Side chains at the interface of a minibinder and a GLPGLI family protein

The target, a GLPGLI family protein from Myroides, possibly a single domain of it: MRAFLFLLLLTSLTLSAQTKVDTNLAYKKRTLNERNIIRINYDTSNNKSYQLLIKEKELKQDIIKFFAPHLMISSLSKDIIEITEYNHEYYFLFKTPSYNIVSLAHLVYIPRINVEFLIISNNHCVTPSNSTLCYPKNDGVNCIDRQLNCAKINTKK

The starting minibinder, 94 residues long: NDSDEEIEKLAEELLKFLKKNPKDPKAAAKELKKILKLVAKENPELADAVKEVEEKMEELAKAGDDAGLHEYVENAADALDDNPMNLLEFVYGQ

In silico complex, binder last:
């Protein structure tokens, strides 16, 4: 009898969207660098494709928030994420009107089921739009391309 | 995907339930089992991962390991709250 009542209460909570909890018990959402953003898929010819795991609208908002302490991003293009490979590393490329942001990706590999995900690191390099890209080194400190307009940015965990 | 969004919302509500009811992880496990049925229905490639979670919950419950059950349900719901495909990493990741 009581177990059935708890089931009804749980479904009612989902419908009402109201919670009567201590404010100190509020659930925190993941930050962008804690989220699997891309799944890498391979076809029968071993060609890669990238599957976006986050809705594009949500991802744009997360990118703006993630970089806001360091960069003001007013808008993102329709195709906001490109994945590039350079020197055996994966990178996210985010294009804005003013600059390009190149972020080192972390590969999450699950060997038992042969699944690969990409997550964003805190390691980025920024160049003006229409400039040659510069890539962050995996040391967390340097950008590989030494052009004068290449800026190093580290975001917080 | 609208079904993935529904799964994520249900997982968020389960996480809130766990915080409100920390002494009843078996009730939380029962609610997670309902969410997992939806996960397997809408994402057939996740069916094996769903089975693994259900089996582990049953093992912890039979052992009387309430703290372990609470933590396991919380971590599973946390993975689902972000994206159902995270279940693959939760179950098979090291």
């Amino acid at each position: 009898m009581r177990a059935f009542l708890f089931l009804l209460l749980l479904t009612s909570l989902t419908l009402s969207a109201q919670t009567k909890v201590d404010t100190n018990l509020a659930y925190k959402k993941r930050t962008l660098n804690e989220r699997n953003i891309i799944r890498i898929n391979y076809d029968t010819s071993n060609n890669k494709s990238y599957q976006l795991l986050i809705k594009e609208k949500e991802l744009k908002q997360d990118i703006i928030k993630f970089f806001a302490p360091h960069l003001m991003i007013s808008s993102l293009s329709k195709d906001i994420i490109e994945i590039t490979e350079y020197n055996h590393e994966y990178y996210f490329l985010f294009k804005t009107p003013s600059y390009n942001i190149v972020s080192l990706a972390h590969l999450v590999y699950i060997p038992r089921i042969n699944v690969e995900f990409l997550i964003i690191s805190n390691n980025h390099c920024v160049t003006p739009s229409n400039s040659t890209l510069c890539y962050p080194k995996n040391d967390g400190v340097n950008c590989i391309d030494r052009q004068l307009n290449c800026a190093k940015i580290n975001t917080k965990k | 995907n609208d079904s993935d969004e529904e799964i994520e919302k249900l997982a968020e509500e389960l996480l809130k339930f766990l915080k409100k009811n920390p002494k009843d992880p078996k009730a939380a496990a029962k609610e997670l089992k309902k969410i997992l049925k939806l996960v397997a229905k809408e994402n057939p490639e996740l069916a094996d991962a769903v089975k693994e979670v259900e089996e582990k919950m049953e093992e912890l419950a039979k052992a009387g390991d309430d703290a372990g059950l609470h933590e396991y349900v919380e971590n599973a719901a946390d993975a689902l709250d972000d994206n159902p495909m995270n279940l693959l990493e939760f179950v098979y990741g090291q």

The target site combined hydrophobic residues (Y27 in a helix, I110 and V115 in strands, L53 and I113 in loops) with polar ones (R39 in a strand, and R30, R35, N36, K55 and R112 in loops). The binder initially reached it through helices 1, 3, 4 and 5 and the loop before helix 5. Every structure and binding outcome here was computed, and nothing was measured. All substitutions were in the binder, and each variant was built on the best design so far, called the baseline.

1. Benchmarked against the baseline, K20E/E45Q/D82L ranked far lower for predicted binding, with no reliable bound arrangement. Binder E45 had formed a salt bridge with target R39, and D82 had paired with target R30 and R35, while K20 had no lasting contact. Glutamine and leucine carry no charge, so leaving these arginines without their partners was a plausible cause.

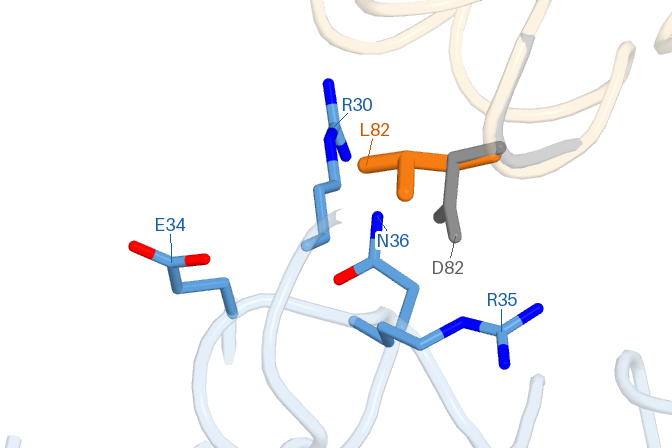
D82L, laid onto the earlier pose near target R30, R35 and N36, with the old side chain gray, the new one orange and target residues blue. Here and below, any dashes link polar atoms that lie close in one sampled model; a bond that most other predictions lack is treated as absent in the text.

2. Once L10Y/E31V/D81E was introduced, the predicted interaction weakened sharply, and the binder could not be placed with confidence. Binder L10 and E31 had made no consistent target contact, and D81 only grazed target K29. The contacts did not explain this result, though a disturbance of the binder's own fold was possible.

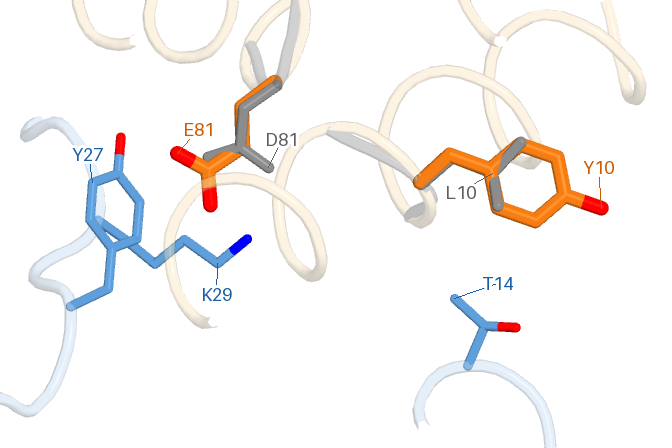
D81E and L10Y, laid onto the earlier pose, with target T14, Y27 and K29.

3. For K30V/E45W/N86Q, predicted binding was much lower, and no dependable complex emerged. Binder K30 had no regular partner on the target. Tryptophan could not reproduce the salt bridge from binder E45 to target R39. Glutamine kept the amide with which binder N86 hydrogen-bonded to target N36, but on a longer side chain that may have misplaced it.

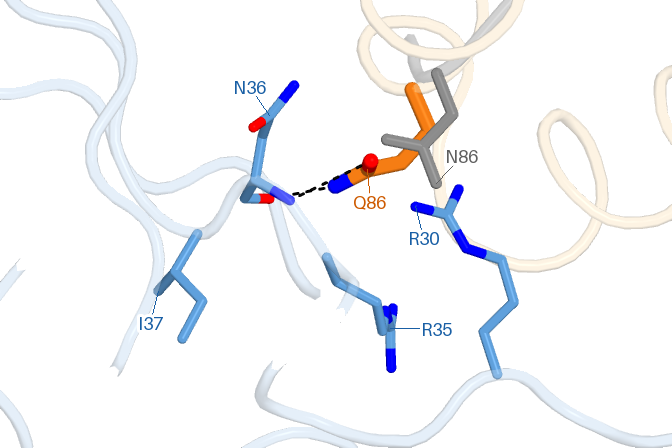
N86Q with target R30, R35 and N36.

4. When it came to E31G/M85V/N86Y, predicted binding got far worse, leaving the pose uncertain. Binder M85 had rested against target L53, which the shorter valine might not reach, and tyrosine put a large ring where the N86 amide had met target N36. Glycine, though away from the contacts, could also have loosened helix 2.

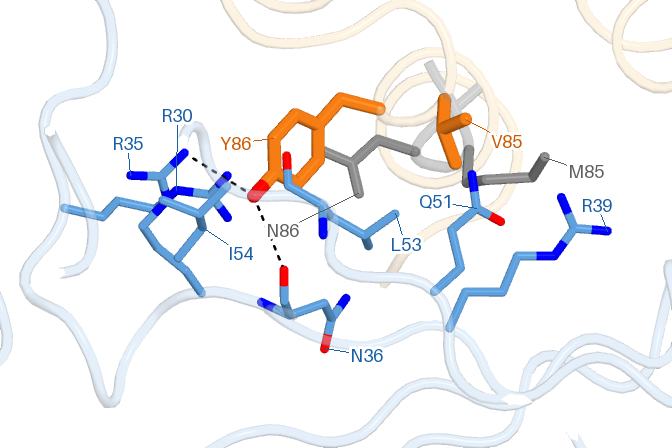
N86Y and M85V with target N36, R39 and L53.

5. In silico, N1H/S3D/L88E lowered affinity greatly and gave no trustworthy pose. Binder N1 and S3 had not held onto the target, whereas L88 in helix 5 lay against target I113. Burying a carboxylate against a hydrocarbon side chain costs it its water, which made L88E the likeliest cause.

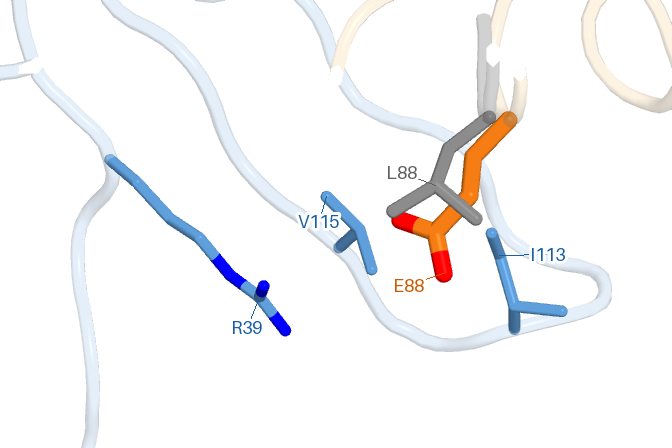
L88E, laid onto the earlier pose, with target R39, I113 and V115.

6. The model indicated that L15M/A79Y/N86A weakened the interface severely, with no convincing placement of the binder. Binder L15 had packed against target Y27, and A79 had only brushed target R30, where a tyrosine may have been too bulky. Alanine at 86 had no side-chain group to hydrogen-bond with target N36.

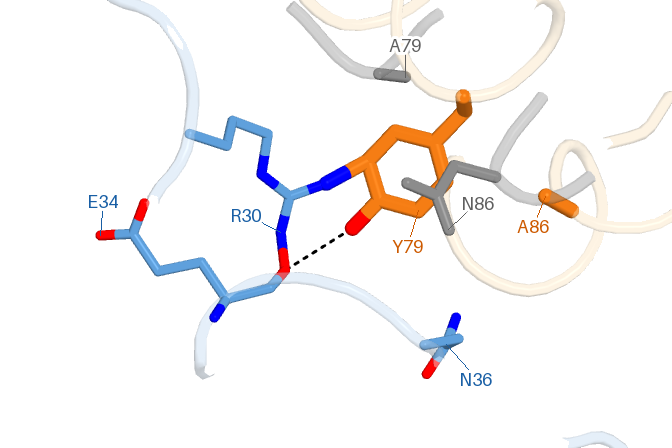
A79Y and N86A with target R30, E34 and N36.

7. Against the baseline, K30M/D82S/N83Q ranked far lower for predicted binding and yielded no reliable complex. Serine, like leucine earlier, removed the charge that binder D82 offered to target R30 and R35. Binder N83 had leaned on target L53 and hydrogen-bonded to its backbone, a fit that a longer amide might spoil. Binder K30 again had no contact to lose.

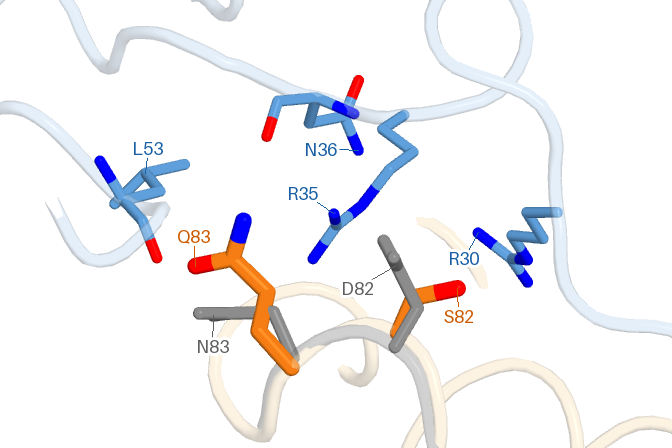
D82S and N83Q, laid onto the earlier pose, with target R30, R35 and L53.

8. With K19E/K20N/E31M introduced, the predicted interaction weakened, and the binder settled in a shifted position. Binder K19 had lain against target Y27, whereas E19 touched target A26. Binder positions 20 and 31 stayed out of steady contact. Replacing the lysines made the binder's first helix more negative, but the cause of the decline remained unclear.

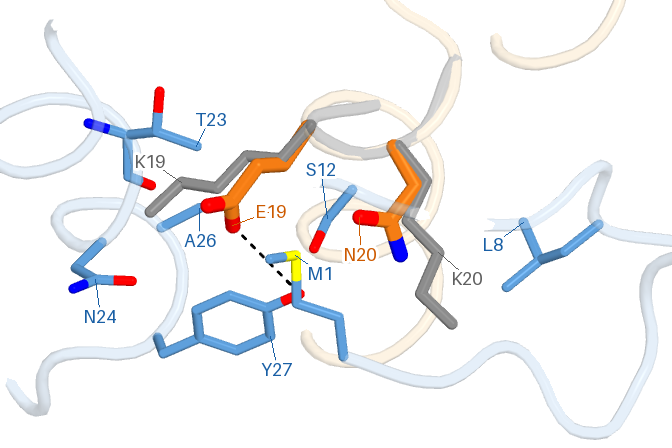
K19E and K20N, with the old binder laid onto the new pose, near target A26 and Y27.

9. For D78M/N86L/V91D, predicted binding was far lower, and the binder's position was unresolved. Methionine gave up the salt bridge from binder D78 to target R30, and aspartate replaced a valine that had just reached target R112. Leucine resembles asparagine in shape but could not keep the hydrogen bond from binder N86 to target N36. Every replacement of N86 had now accompanied a large loss, though never on its own.

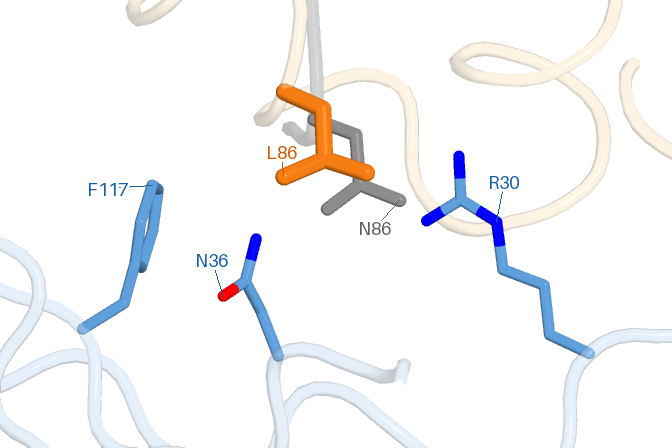
N86L, laid onto the earlier pose, with target R30, N36 and F117.

10. As for L15T/K19Q/E89D, predicted binding got much worse, with no credible pose. Binder L15 and K19 had both packed against target Y27, and threonine offered that ring less hydrophobic surface. Binder E89 had hydrogen-bonded to target N36 while lying against I110, and the shorter aspartate may have been unable to do both.

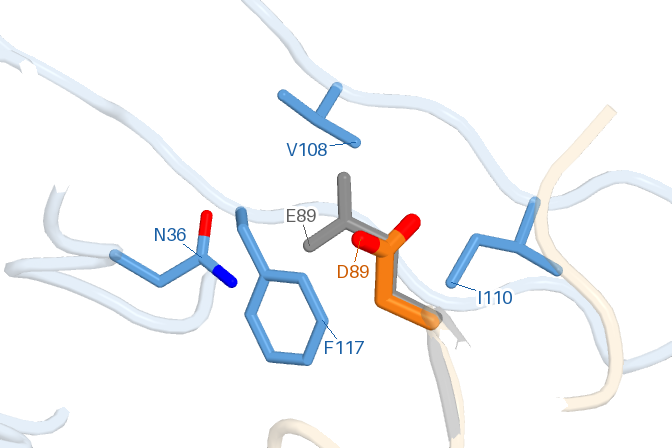
E89D, laid onto the earlier pose, with target N36, I110 and F117.

11. In silico, K19E/A67K/D78F raised affinity, and it became the baseline. The pose shifted as binder position 78 exchanged its salt bridge with target R30 for phenylalanine packing against target Y27, K28 and K29. An aromatic ring suits both a tyrosine and the hydrocarbon stems of lysines. Binder E19 lost the contact with target Y27, and position 67 still had none. Since K19E had also appeared in the weaker variant 8, D78F was the likeliest contributor, though it was not isolated.

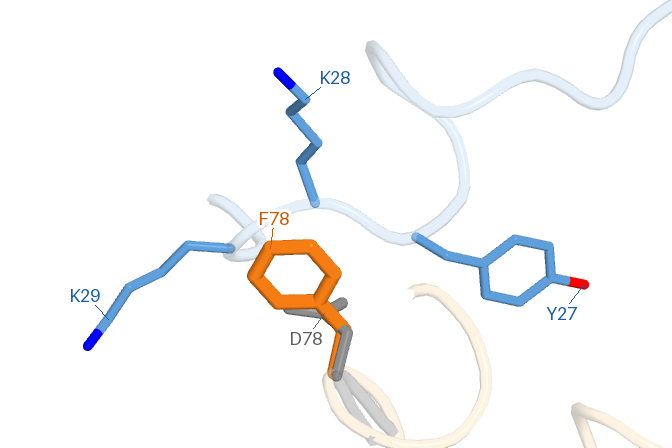
D78F, with the old binder laid onto the new pose, beside target Y27, K28 and K29.

12. According to the model, D81M/N83H/M85D strengthened the interface, and these substitutions were carried forward too. Binder position 85 traded packing against target L53 for a salt bridge with target R39, which may have been the main gain. Binder H83 still covered target L53, without the earlier backbone hydrogen bond, and M81 lost the faint contact with target K29. Elsewhere, binder N75 gained a hydrogen bond to the backbone of target Y27, A79 packed against that tyrosine, and the D82 backbone hydrogen-bonded to target R35.

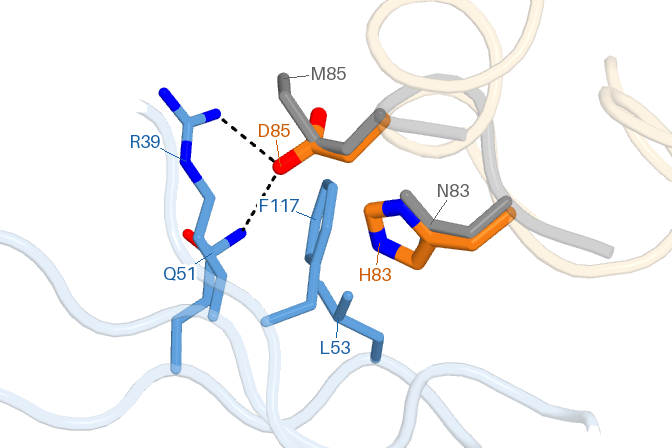
M85D and N83H with target R39, Q51 and L53.

13. Benchmarked against this baseline, E31M/E71D/E89Q ranked about equally for predicted binding and was not kept. Binder E89 had by now contacted target L25 and I110, hydrogen-bonded to Y27 and N36, and formed a salt bridge with R30. In a shifted pose, neutral Q89 kept the bond to target N36 and packed against V108, I110 and F117. Binder L15 regained target Y27, but N75 lost its hold there and E8 approached the like-charged target E58, so gains and losses may have cancelled. Binder positions 31 and 71 remained without lasting contacts.

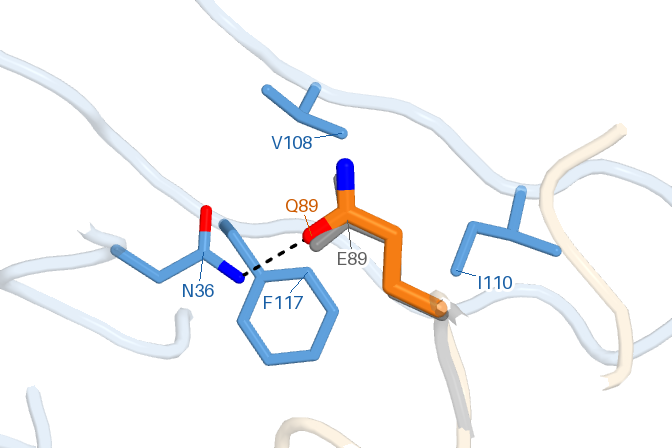
E89Q, with the old binder laid onto the new pose, near target N36, V108, I110 and F117.

14. Once M81D/L88E/G93A was introduced, the predicted interaction weakened drastically, and no pose was well supported. M81D restored the starting residue at a position without steady contact, and binder G93 had only skimmed target I110. Binder L88, however, had packed against target I113 and V115. This second loss with L88E supported the inference that the patch disfavored a charge.

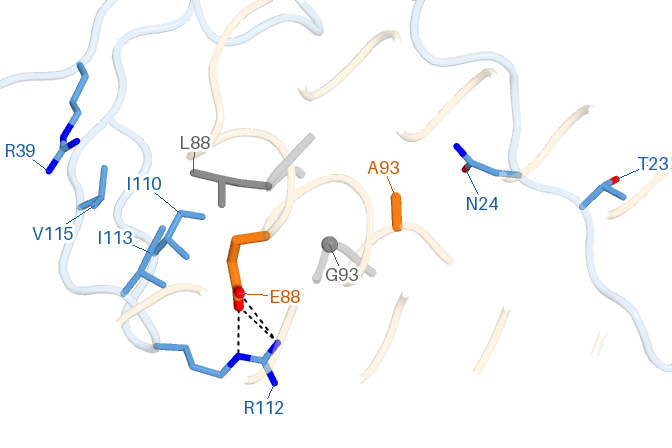
L88E and G93A with target I110, I113 and V115.

15. For D24K/E71D/E89Q, predicted binding was roughly steady, and the baseline stayed. Binder positions 24 and 71 had no regular target contact before or after. Binder Q89 again gave up the salt bridge to target R30 while keeping N36 and I110, which suggested that its charge was dispensable. As the pose shifted, binder N75 lost target A26 and Y27, and E8 and D82 both came near the like-charged target E58.

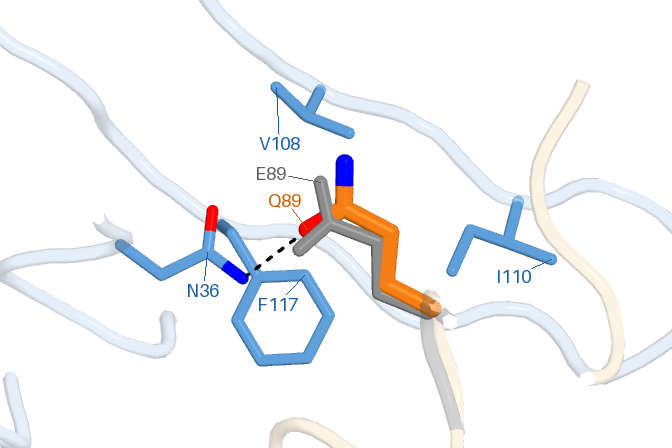
E89Q, with the old binder laid onto the new pose, beside target N36 and I110.

16. With A79G/L88I/E89S, predicted binding stayed about where it was, so the baseline held. In a shifted pose, binder G79 lost target Y27 and only grazed R30. Binder I88 left target V115 but packed against I110, I113 and F117, consistent with this patch accepting another branched hydrophobic residue. Binder S89 still hydrogen-bonded to target N36 and touched F117, so short length alone could not explain the earlier loss with E89D.

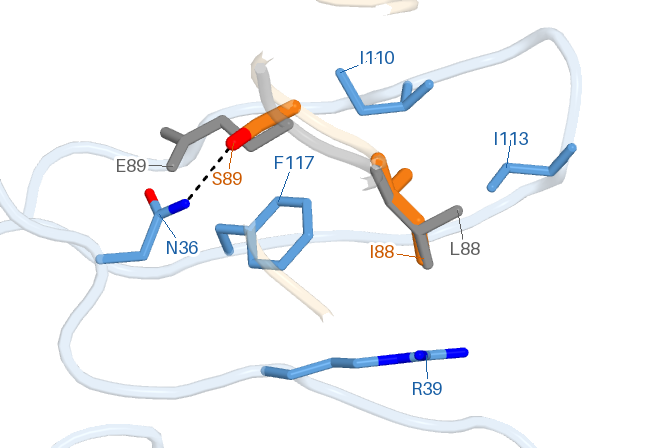
E89S and L88I, with the old binder laid onto the new pose, near target N36, I110, I113 and F117.

17. In silico, E71D/A79S/E89Q raised affinity, and it became the baseline. Binder S79 gave up alanine's packing against target Y27, D71 had no steady contact, and Q89 retained target N36 and I110. In the shifted pose, binder D82 regained a salt bridge with target R30 and L15 met Y27, although N75 lost its contacts and E8 neared target E58. E71D/E89Q had made little difference in variants 13 and 15, which pointed to A79S in this background, perhaps acting indirectly through the pose.

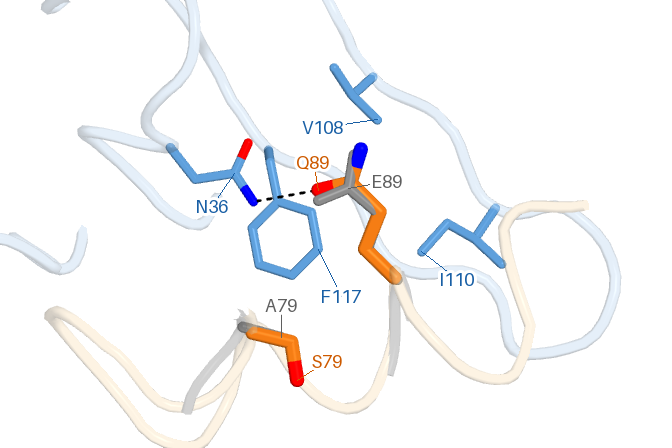
E89Q and A79S, with the old binder laid onto the new pose, and target N36, V108, I110 and F117.

The best design overall was variant 17, which carried K19E/A67K/E71D/D78F/A79S/D81M/N83H/M85D/E89Q. It ranked far above the start for predicted binding, and its interface was modelled with confidence.

Its sequence: NDSDEEIEKLAEELLKFLEKNPKDPKAAAKELKKILKLVAKENPELADAVKEVEEKMEELAKAGDDKGLHDYVENAAFSLMDHPDNLLQFVYGQ

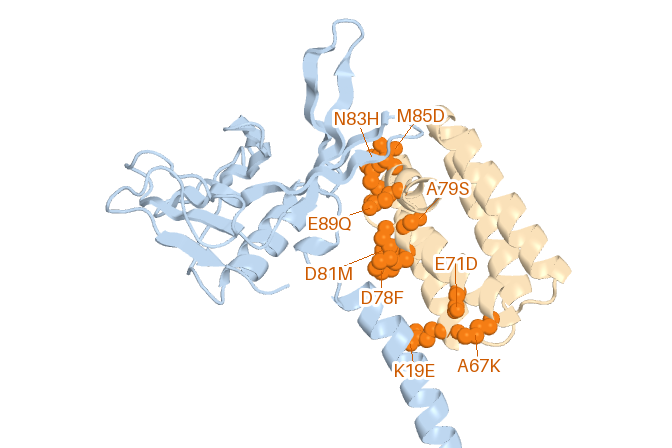
The final complex, with the target pale blue, the binder pale orange and side chains that differ from the start as orange spheres.

The predictions favored a binder that met the target's basic residues with carboxylates: D82 for target R30 and R35, E45 and D85 for R39, and E8 for K55. They favored hydrophobic cover for the target's nonpolar surfaces, with binder F78 and L15 against Y27, leucine or isoleucine at 88 against I113, and Y92 against R112 and I113. Binder H83 packed against target L53 while hydrogen-bonding to Q51. Target N36 was best served by asparagine at binder position 86 and a hydrogen-bonding side chain at 89, where the best design had glutamine.

The predictions argued against a charge at binder position 88, replacing N86, or removing the acid at 45 or 82, and binder E8 and D82 near target E58 remained a possible source of repulsion. Because substitutions always came in groups, these preferences were inferences from recurring patterns and modelled contacts.